Designing a minibinder for the bacterial dynein regulation protein LC7

The chemical problem at this site on the bacterial dynein regulation protein LC7 is that oily and charged groups sit side by side. Near the N-terminus, a strand presents methionines and backbone hydrogen-bonding groups, while the C-terminal tail mixes phenylalanine, isoleucine and leucine with many acidic residues. A binder has to cover nonpolar surface without stranding polar groups away from water or a partner.

Target sequence: MANPQMVMYEEEFTLIQEVVDRLVRDANAKVVFIVDKNGQLIAASGEVAEIDTTSLASLTAGNIAATGGIAKLLRENEFATQFHEGESQNIHIQLVGNRVILVVIFDAKSSLGLVRLRVRKATDELNKIFEDLLNKAREPGNSDSPFGEITDEDIDSLFND

Starting minibinder, 86 residues: SNDDEKSYDIDIELDINIRLFPDGLFAIRPSLHVKVRRGKKEFTKTWRGLALDLTEEEVKELVSAIYDQAEDVARRLIRYAKELLQ

Co-folded model of the target and the binder:
């Protein structure tokens, strides 16, 4: 059986965005974003207007692919964590569940220690979200709803308080 | 106008973004935005999806399902509006 495609709905988008919003606050980061391994941006938070996150997402995916090649040459399964130190800014890159890439951009207002601690918590939360997604994809009849379940309560909310 | 205060105005906006990557796989990002107005009251709701690593055939199937689901939402909105105007 082929692996189920990762399909996200509004509920999962909301949960992922909440994780990213909390992480940017709790890690004192400038920007946090999540990208898939093909460079598709999934979520972003923080000072996103000052940074081209779309271009960074694409370059980050390429970086992870290249690092995977290095891992193969060294007979490692993967290098899941990268840290790049600049003069004014630092970047922590975390491959999560071999499915998405979590990127944290921070400066001297934060530290690698704090960022690593908060990234671990965010990684656990993201893995739980992805586990729930995979479980939903295996349930009969759930794959036919491109927007997810649109309930009668959702419809009702458009006509009253 | 006074007529606007007695009727429902329903706006349905469907957006479908399809991206093809160099490896020959697609991503599809649909968005359904609904606005319902009556007089001075206005309520909105947005539903979004994202599907990754799709073949062309899977994209075609999802596009069809997106339109089907949007049509179902429109029918439910119309039914709800009719019931509330009675």
């Amino acid at each position: 059986m082929a692996n189920p495609q990762m399909v996200m709905y509004e509920e999962e988008f909301t949960l992922i965005q909440e994780v990213v919003d909390r992480l940017v606050r709790d890690a004192n980061a400038k920007v946090v974003f999540i990208v898939d391994k093909n460079g598709q941006l999934i979520a972003a938070s923080g000072e996103v207007a000052e940074i081209d996150t779309t271009s960074l997402a694409s370059l980050t995916a390429g970086n992870i692919a290249a690092t995977g090649g290095i891992a193969k040459l060294l007979r490692e399964n993967e290098f899941a964590t990268q840290f790049h130190e600049g003069e004014s800014q630092n970047i922590h890159i975390q491959l999560v569940g071999n499915r998405v890439i979590l990127v944290v951009i921070f400066d001297a207002k934060s530290s690698l220690g704090l960022v690593r601690l908060r990234v671990r918590k965010a990684t656990d939360e993201l893995n739980k979200i992805f586990e729930d997604l995979l479980n939903k994809a295996r349930e009969p009849g759930n794959s036919d709803s491109p927007f997810g379940e649109i309930t009668d309560e959702d419809i009702d909310s458009l006509f009253n308080d | 106008s006074n007529d606007d205060e007695k009727s429902y105005d329903i706006d349905i906006e469907l957006d479908i973004n399809i991206r093809l990557f160099p490896d020959g796989l697609f991503a599809i990002r649909p968005s359904l935005h609904v606005k319902v107005r009556r007089g001075k009251k206005e309520f909105t709701k947005t539903w979004r999806g994202l599907a990754l690593d799709l073949t062309e055939e899977e994209v075609k199937e999802l596009v069809s399902a997106i339109y089907d689901q949007a049509e179902d939402v429109a029918r439910r909105l119309i039914r709800y509006a009719k019931e509330l105007l009675q």

All structures and outcomes here are computed, so each verdict reflects a predicted interface and no measured affinity. Each mutant is made from, and compared with, the working design, meaning the best one so far.

1. p.Thr46Arg/p.Trp47Ile/p.Arg76His is predicted to bind far worse than the starting design. Binder Trp47, on strand 3, normally lies against target Phe147, Ile150 and Asp154. From the binder helix, Arg76 hydrogen-bonds to the tail's backbone and pairs with target Asp152, whereas binder Thr46 only grazes the target. The mutant cannot be placed reliably, so lost aromatic bulk and charge pairing are only plausible causes.

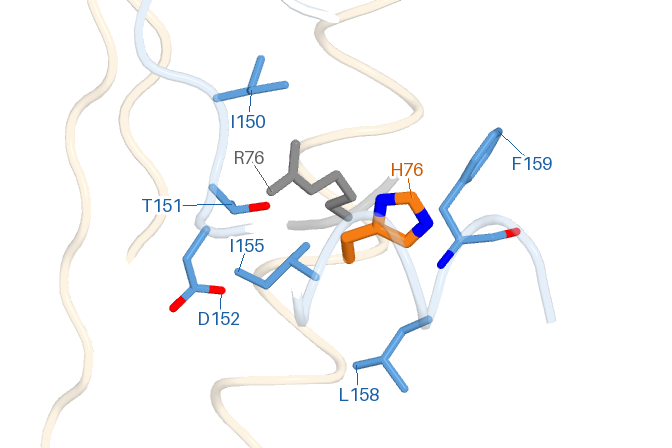
Binder p.Arg76His, with the old side chain in gray, the new one in orange, and target residues including Ile150, Thr151 and Asp152 in blue. Each close-up shows one of several predicted models, with close polar atoms joined by dashes; only those that persist from model to model count as bonds in the text.

2. With p.Leu14Trp/p.Lys45Trp, the modelled interaction gets weaker. In the working design, Leu14 on strand 1 touches target Phe147, and Lys45 on strand 3 forms a salt bridge with target Asp154. Tryptophan cannot supply that charge and may crowd either position, though there is no trustworthy structure to check.

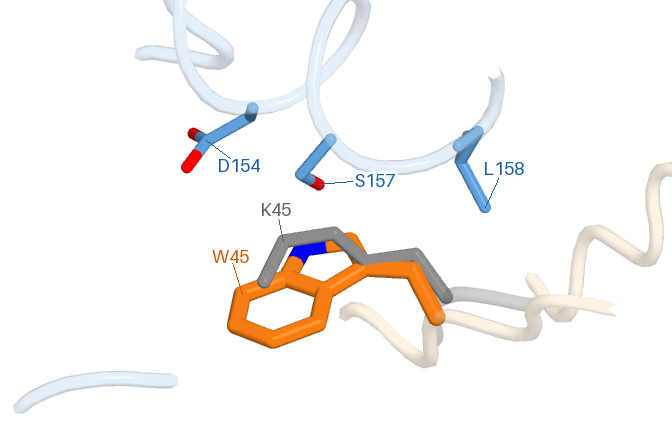
Binder p.Lys45Trp beside target Asp154, Ser157 and Leu158.

3. p.Leu14Met/p.Ala27Tyr/p.Asp53Gly is a poorer predicted binder. Binder Asp53 sits near the like charge of target Asp36, so removing it looks reasonable. However, glycine may loosen strand 3, binder Ala27 grows much larger beside target Gln40, and the leucine against target Phe147 changes too. The mutant's placement is too uncertain to separate these effects.

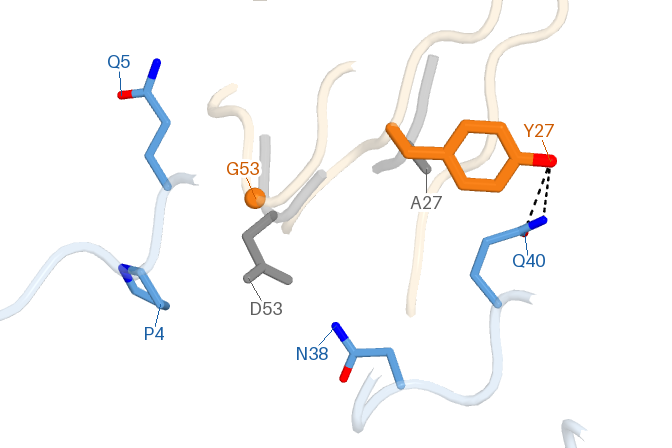
Binder p.Asp53Gly and p.Ala27Tyr with target Pro4, Gln5, Asn38 and Gln40.

4. p.Phe43Tyr/p.Leu77Lys is predicted to impair binding. Binder Phe43 starts out against target Leu158, Asn160 and Asp161, and binder Leu77 against target Ile155 and Phe159. No dependable complex emerges, but a charge between those two hydrophobic residues seems a likelier problem than an added hydroxyl.

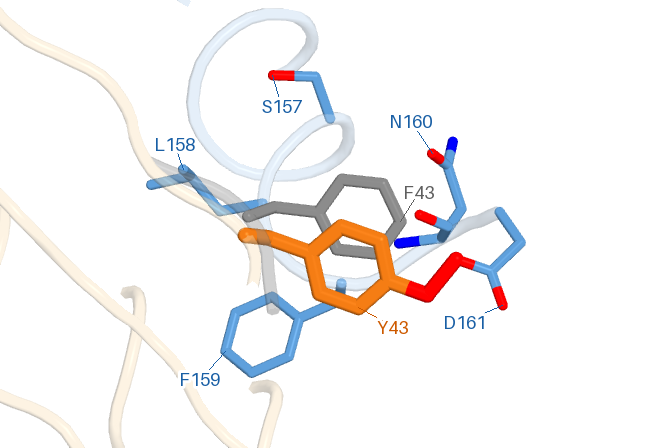
Binder p.Phe43Tyr near target Leu158, Asn160 and Asp161.

5. p.Arg29Asn/p.Phe43Lys/p.Gln69Glu leaves predicted binding about the same and is not kept. Binder position 29 gives up its hydrogen bond to the backbone of target Leu41, and position 69 its bonds to target Phe147 and Gly148. The new Lys43 still touches target Leu158 and bonds to the backbone of Asn160, so gains and losses may cancel.

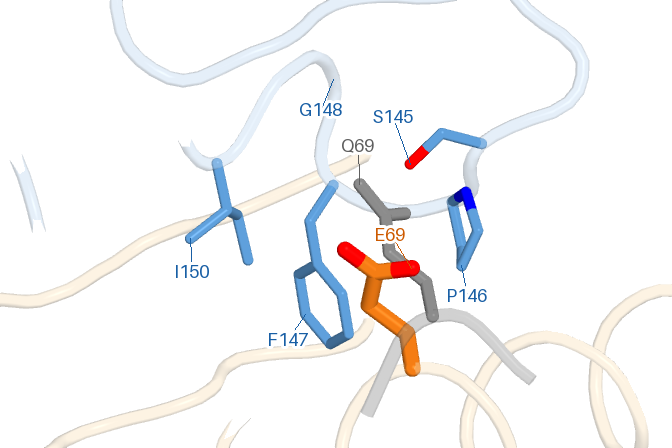
Binder p.Gln69Glu alongside target Pro146, Phe147, Gly148 and Ile150.

6. The p.Arg48Trp/p.Leu77Met mutant is predicted to bind worse. Binder Arg48 ordinarily rests on target Phe13 and pairs with Glu10, a salt bridge that tryptophan cannot make. Methionine may also fit target Ile155 and Phe159 less snugly than leucine. Both ideas rest on the old contacts, since the new arrangement is unresolved.

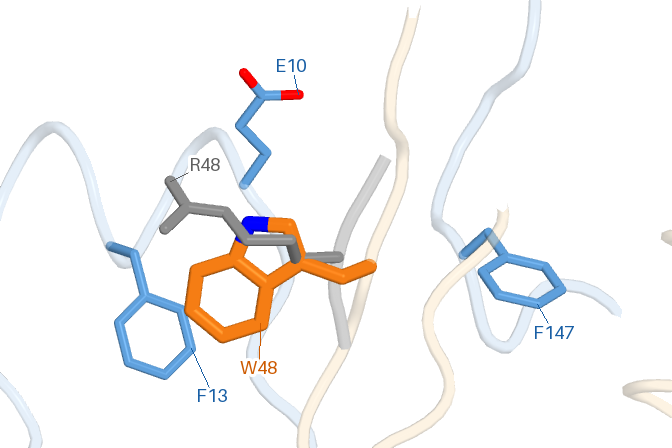
Binder p.Arg48Trp with target Glu10, Phe13 and Phe147.

7. For p.Ala51Val/p.Leu52Val/p.Tyr80Arg, the modelled interaction is essentially unchanged, and the starting design stays. Binder Val51 adds contact with target Gln5, while Val52 gains a backbone hydrogen bond with target Met6 but leaves Asp36 and Gln40. Binder Arg80 forms a salt bridge with target Asp156 but no longer covers Ile155. It looks like an even trade.

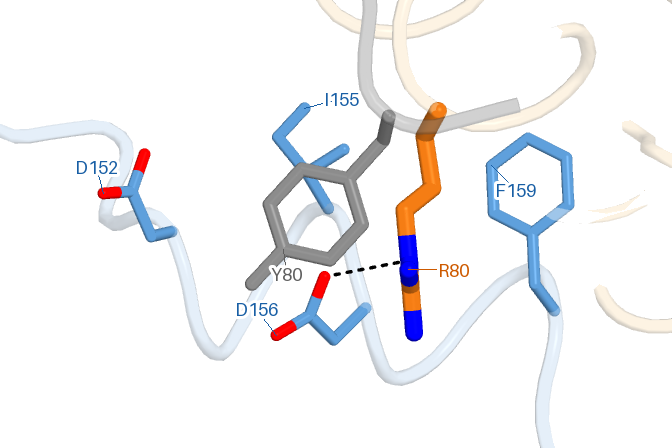
Binder p.Tyr80Arg facing target Ile155, Asp156 and Phe159.

8. p.Tyr8Ile/p.Trp47Ile/p.Leu50Trp makes a poorer predicted binder. It removes the binder rings that meet target Phe159 and Phe147. It also enlarges binder Leu50, which pairs its backbone with target Met8 and touches Phe13. Gaps along the tail or crowding at the strand could be responsible, but the model settles on no convincing complex.

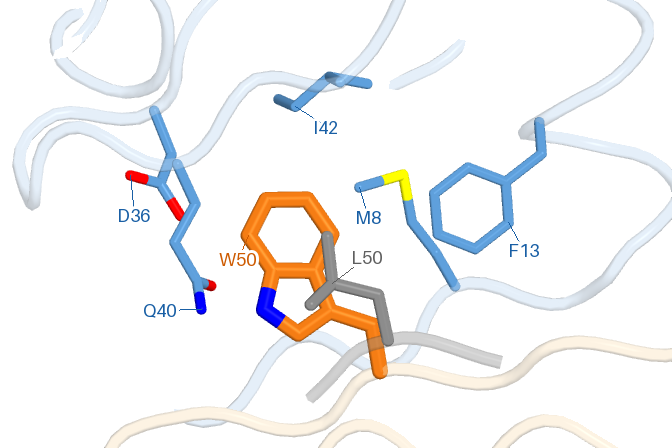
Binder p.Leu50Trp among target Met8, Phe13, Gln40 and Ile42.

9. p.Ser31Ile/p.Gly49Val/p.Asp53Tyr is predicted to improve binding greatly and becomes the working design. On strand 3, Val49 fills space against target Tyr9 and Phe147, where glycine offers almost nothing. Binder Tyr53 replaces a like-charge encounter with a hydrogen bond to target Asp36, and its ring meets Asn3, Met6 and Arg99. Binder Ile31, like serine, only brushes target Phe147. Added packing and relieved repulsion probably contribute, although no mutation is tested alone.

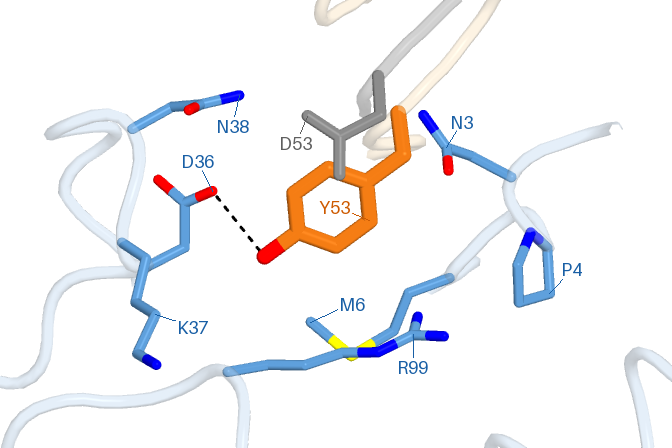
Binder p.Asp53Tyr with target Asn3, Met6, Asp36 and Arg99.

10. With p.Asp23Asn/p.Pro30Ala/p.Phe43Lys, the modelled interaction gets stronger, and all three mutations carry forward. Binder Asn23 keeps the hydrogen bond to target Asn38, Ala30 stays on target Phe147, and Lys43 retains only target Leu158. Elsewhere, binder Arg29 and Arg48 gain backbone-mediated hydrogen bonds with target Leu41 and Glu10, while Tyr53 loses its bond to target Asp36. The direct contacts explain little, but removing proline may let strand 2 settle better.

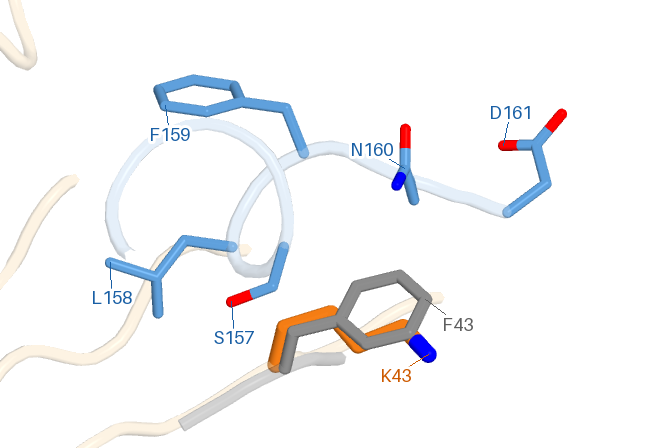
Binder p.Phe43Lys beside target Leu158, Phe159, Asn160 and Asp161.

11. p.Ala30Gly/p.Val49Ser/p.Tyr80Lys is predicted to impair binding. Binder Gly30 scarcely reaches target Phe147, and Ser49 gives up packing against target Tyr9 and Pro146 for a hydrogen bond to the latter's backbone. Binder Lys80 pairs with target Asp156 but leaves Ile155. The new polar contacts apparently do not repay the lost nonpolar surface.

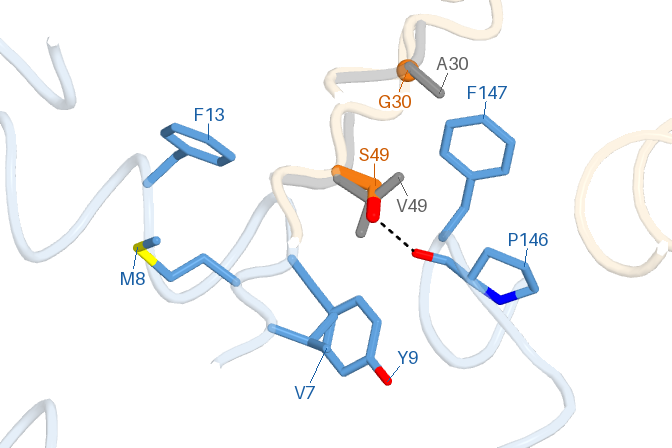
Binder p.Val49Ser and p.Ala30Gly near target Tyr9, Pro146 and Phe147.

12. p.Phe21Thr/p.Ile31Met/p.Ile66Leu is a far poorer predicted binder. On strand 1, Thr21 keeps contact with target Asn38 but loses Gln40, while binder Met31 and Leu66 touch the same partners as before. Binder Leu52 also comes away from target Met8 and Ile42. Losing the ring may unsettle this patch, but the contacts do not fully explain so large a drop.

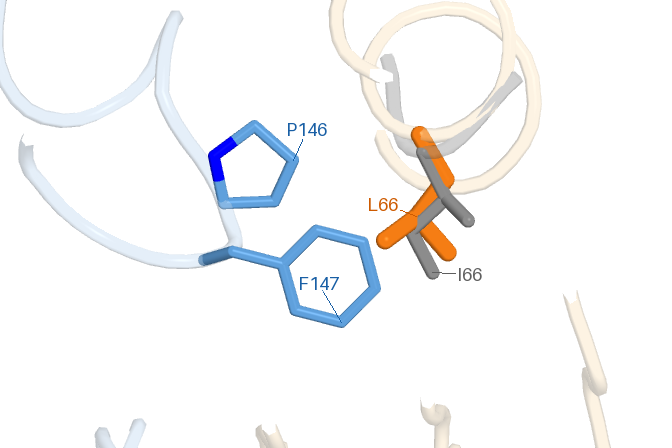
Binder p.Ile66Leu next to target Pro146 and Phe147.

13. The modelled interaction of p.Ala51Leu/p.Ala81Lys/p.Leu84Ser is weaker. At the end of the binder helix, Ala81 and Leu84 both cover target Phe159, whereas lysine hardly touches it and serine makes no lasting contact. Binder Leu51 reaches target Pro4, but neighboring Leu50 loses target Ile42. Either uncovering the phenylalanine or disturbing strand 3 could account for the result.

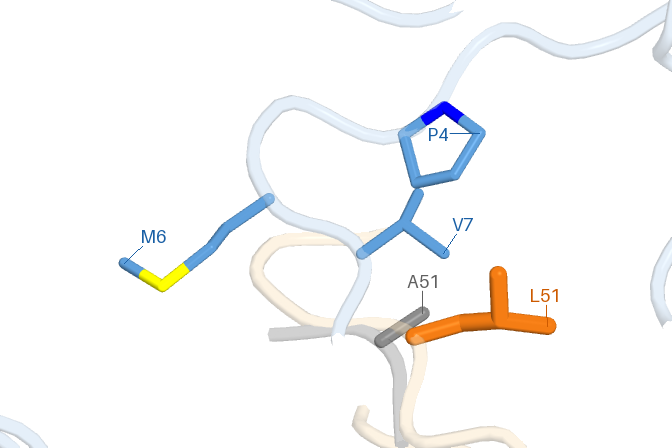
Binder p.Ala51Leu with target Pro4, Met6 and Val7.

14. p.Asn23Ser/p.Ala65Lys is predicted to bind better and takes over as the working design. On the binder helix, Ala65 touches only target Pro146. Lysine keeps that contact, hydrogen-bonds to the backbone of target Ser143 and forms a salt bridge with Asp144. Its hydrocarbon stem and charged tip seem well suited to this acidic stretch. Binder Ser23 preserves the bond to target Asn38 and may also contribute.

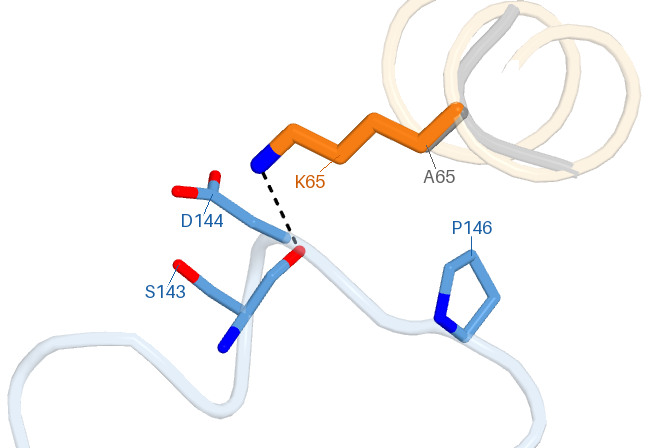
Binder p.Ala65Lys alongside target Ser143, Asp144 and Pro146.

15. p.Ile18Val/p.Ser23Asn/p.Lys35Thr is predicted to impair binding. The contacts do not show why: binder positions 18 and 35 make no persistent contact with the target, and either residue at loop position 23 bonds to target Asn38. An effect on the binder's own sheet or loop is possible.

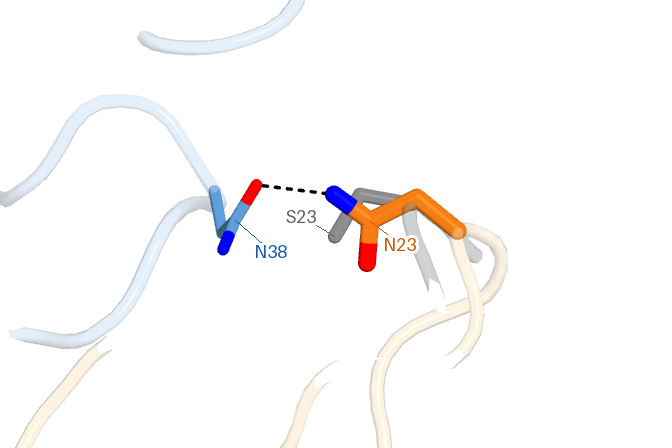
Binder p.Ser23Asn beside target Asn38.

16. With p.Ala51Val/p.Tyr80Lys, the modelled interaction gets weaker. Binder Tyr80 covers target Ile155 and Phe159 and hydrogen-bonds to Asp156 and Asn160. Lysine offers only a salt bridge to that aspartate and contact with the phenylalanine. Binder Val51 adds target Gln5, but Glu58 loses its bond to that residue and Leu52 leaves target Ile42. Either mutation could carry the cost.

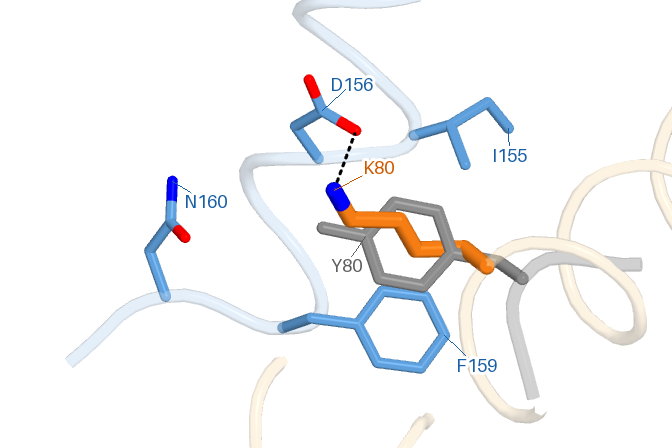
Binder p.Tyr80Lys facing target Ile155, Asp156, Phe159 and Asn160.

17. p.Ile12Val/p.Ala51Val gives a poorer predicted binder. Binder position 12 stays out of steady contact, and Val51 again touches target Gln5 and Val7. Binder Leu52 trades target Ile42 for Met6, and Tyr53 swaps a hydrogen bond to the backbone of target Lys37 for one to Asp36. This suggests an unhelpful shift of strand 3, though Val12 could act through the fold.

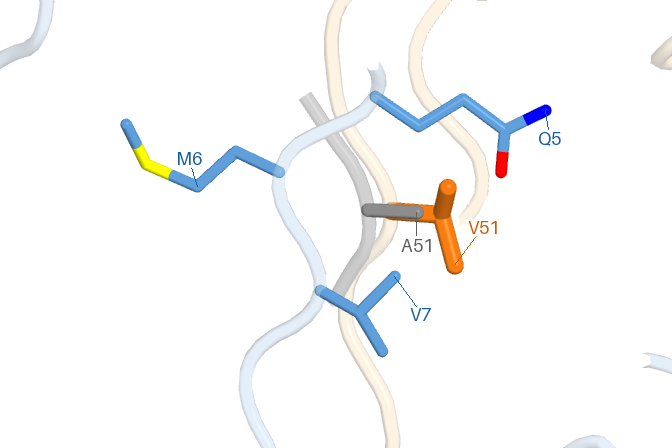
Binder p.Ala51Val with target Gln5, Met6 and Val7.

18. p.Ser23Asn/p.Lys41Arg/p.Ala51Val is predicted to bind worse. Binder Asn23 and Arg41 preserve the hydrogen bond to target Asn38 and the salt bridge to target Asp161. Binder Leu52 and Tyr53 rearrange as in mutant 17, and the tyrosine also loses its bond to the backbone of target Arg99. The recurrence points toward Val51, although mutant 7 tolerates it with different neighbors, so any penalty probably depends on context.

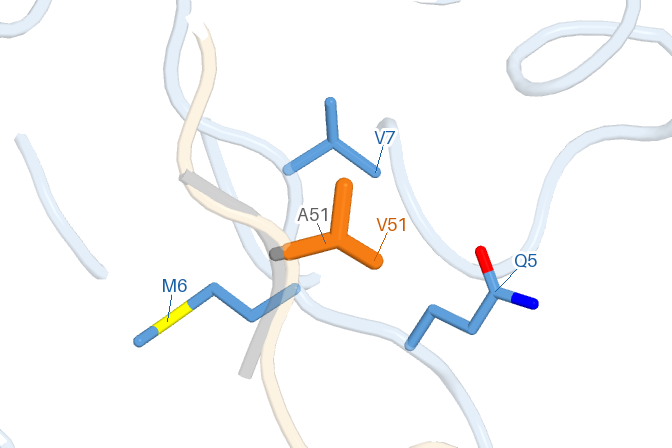
Binder p.Ala51Val along target Gln5, Met6 and Val7.

The best design overall is mutant 14, which is predicted to bind far better than the start and has a confidently modelled interface. Relative to the start, it carries p.Asp23Ser/p.Pro30Ala/p.Ser31Ile/p.Phe43Lys/p.Gly49Val/p.Asp53Tyr/p.Ala65Lys.

Final sequence: SNDDEKSYDIDIELDINIRLFPSGLFAIRAILHVKVRRGKKEKTKTWRVLALYLTEEEVKELVSKIYDQAEDVARRLIRYAKELLQ

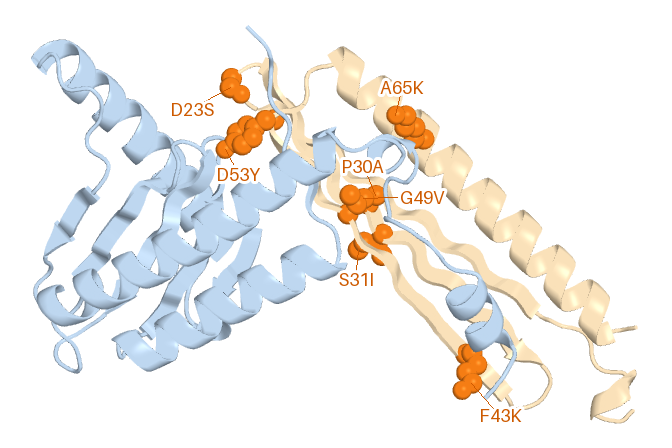
The whole final complex, with the target in pale blue, the binder in pale orange and side chains that differ from the start as orange spheres.

So what does this target want? Because the mutations come in groups, preferences at single positions are inferences. Along the tail, the predictions favor continuous hydrophobic cover. Binder Leu14, Ala30, Leu32, Trp47, Val49 and Ile66 surround target Phe147, while binder Tyr8, Val36, Leu77, Tyr80, Ala81 and Leu84 enclose target Phe159. Around that core they favor positive side chains, with binder Lys65, Arg76 and Lys45 meeting target Asp144, Asp152 and Asp154, and binder Lys41 and Lys43 sharing target Asp161.

At the N-terminal strand, the predictions favor backbone pairing through binder Leu50 and Leu52, with a small Ala51 between them, Arg48 opposite target Glu10, and tyrosine at binder position 53. Nearby, an aromatic binder Phe21 and a small polar Ser23 suit the target loop around Asn38 and Gln40.

The predictions argue against an acid beside target Asp36, against shrinking or charging the side chains that cover the tail's phenylalanines, and against trading salt bridges for bulk. They also give reason to distrust an extra contact if it pulls neighboring residues off their own partners.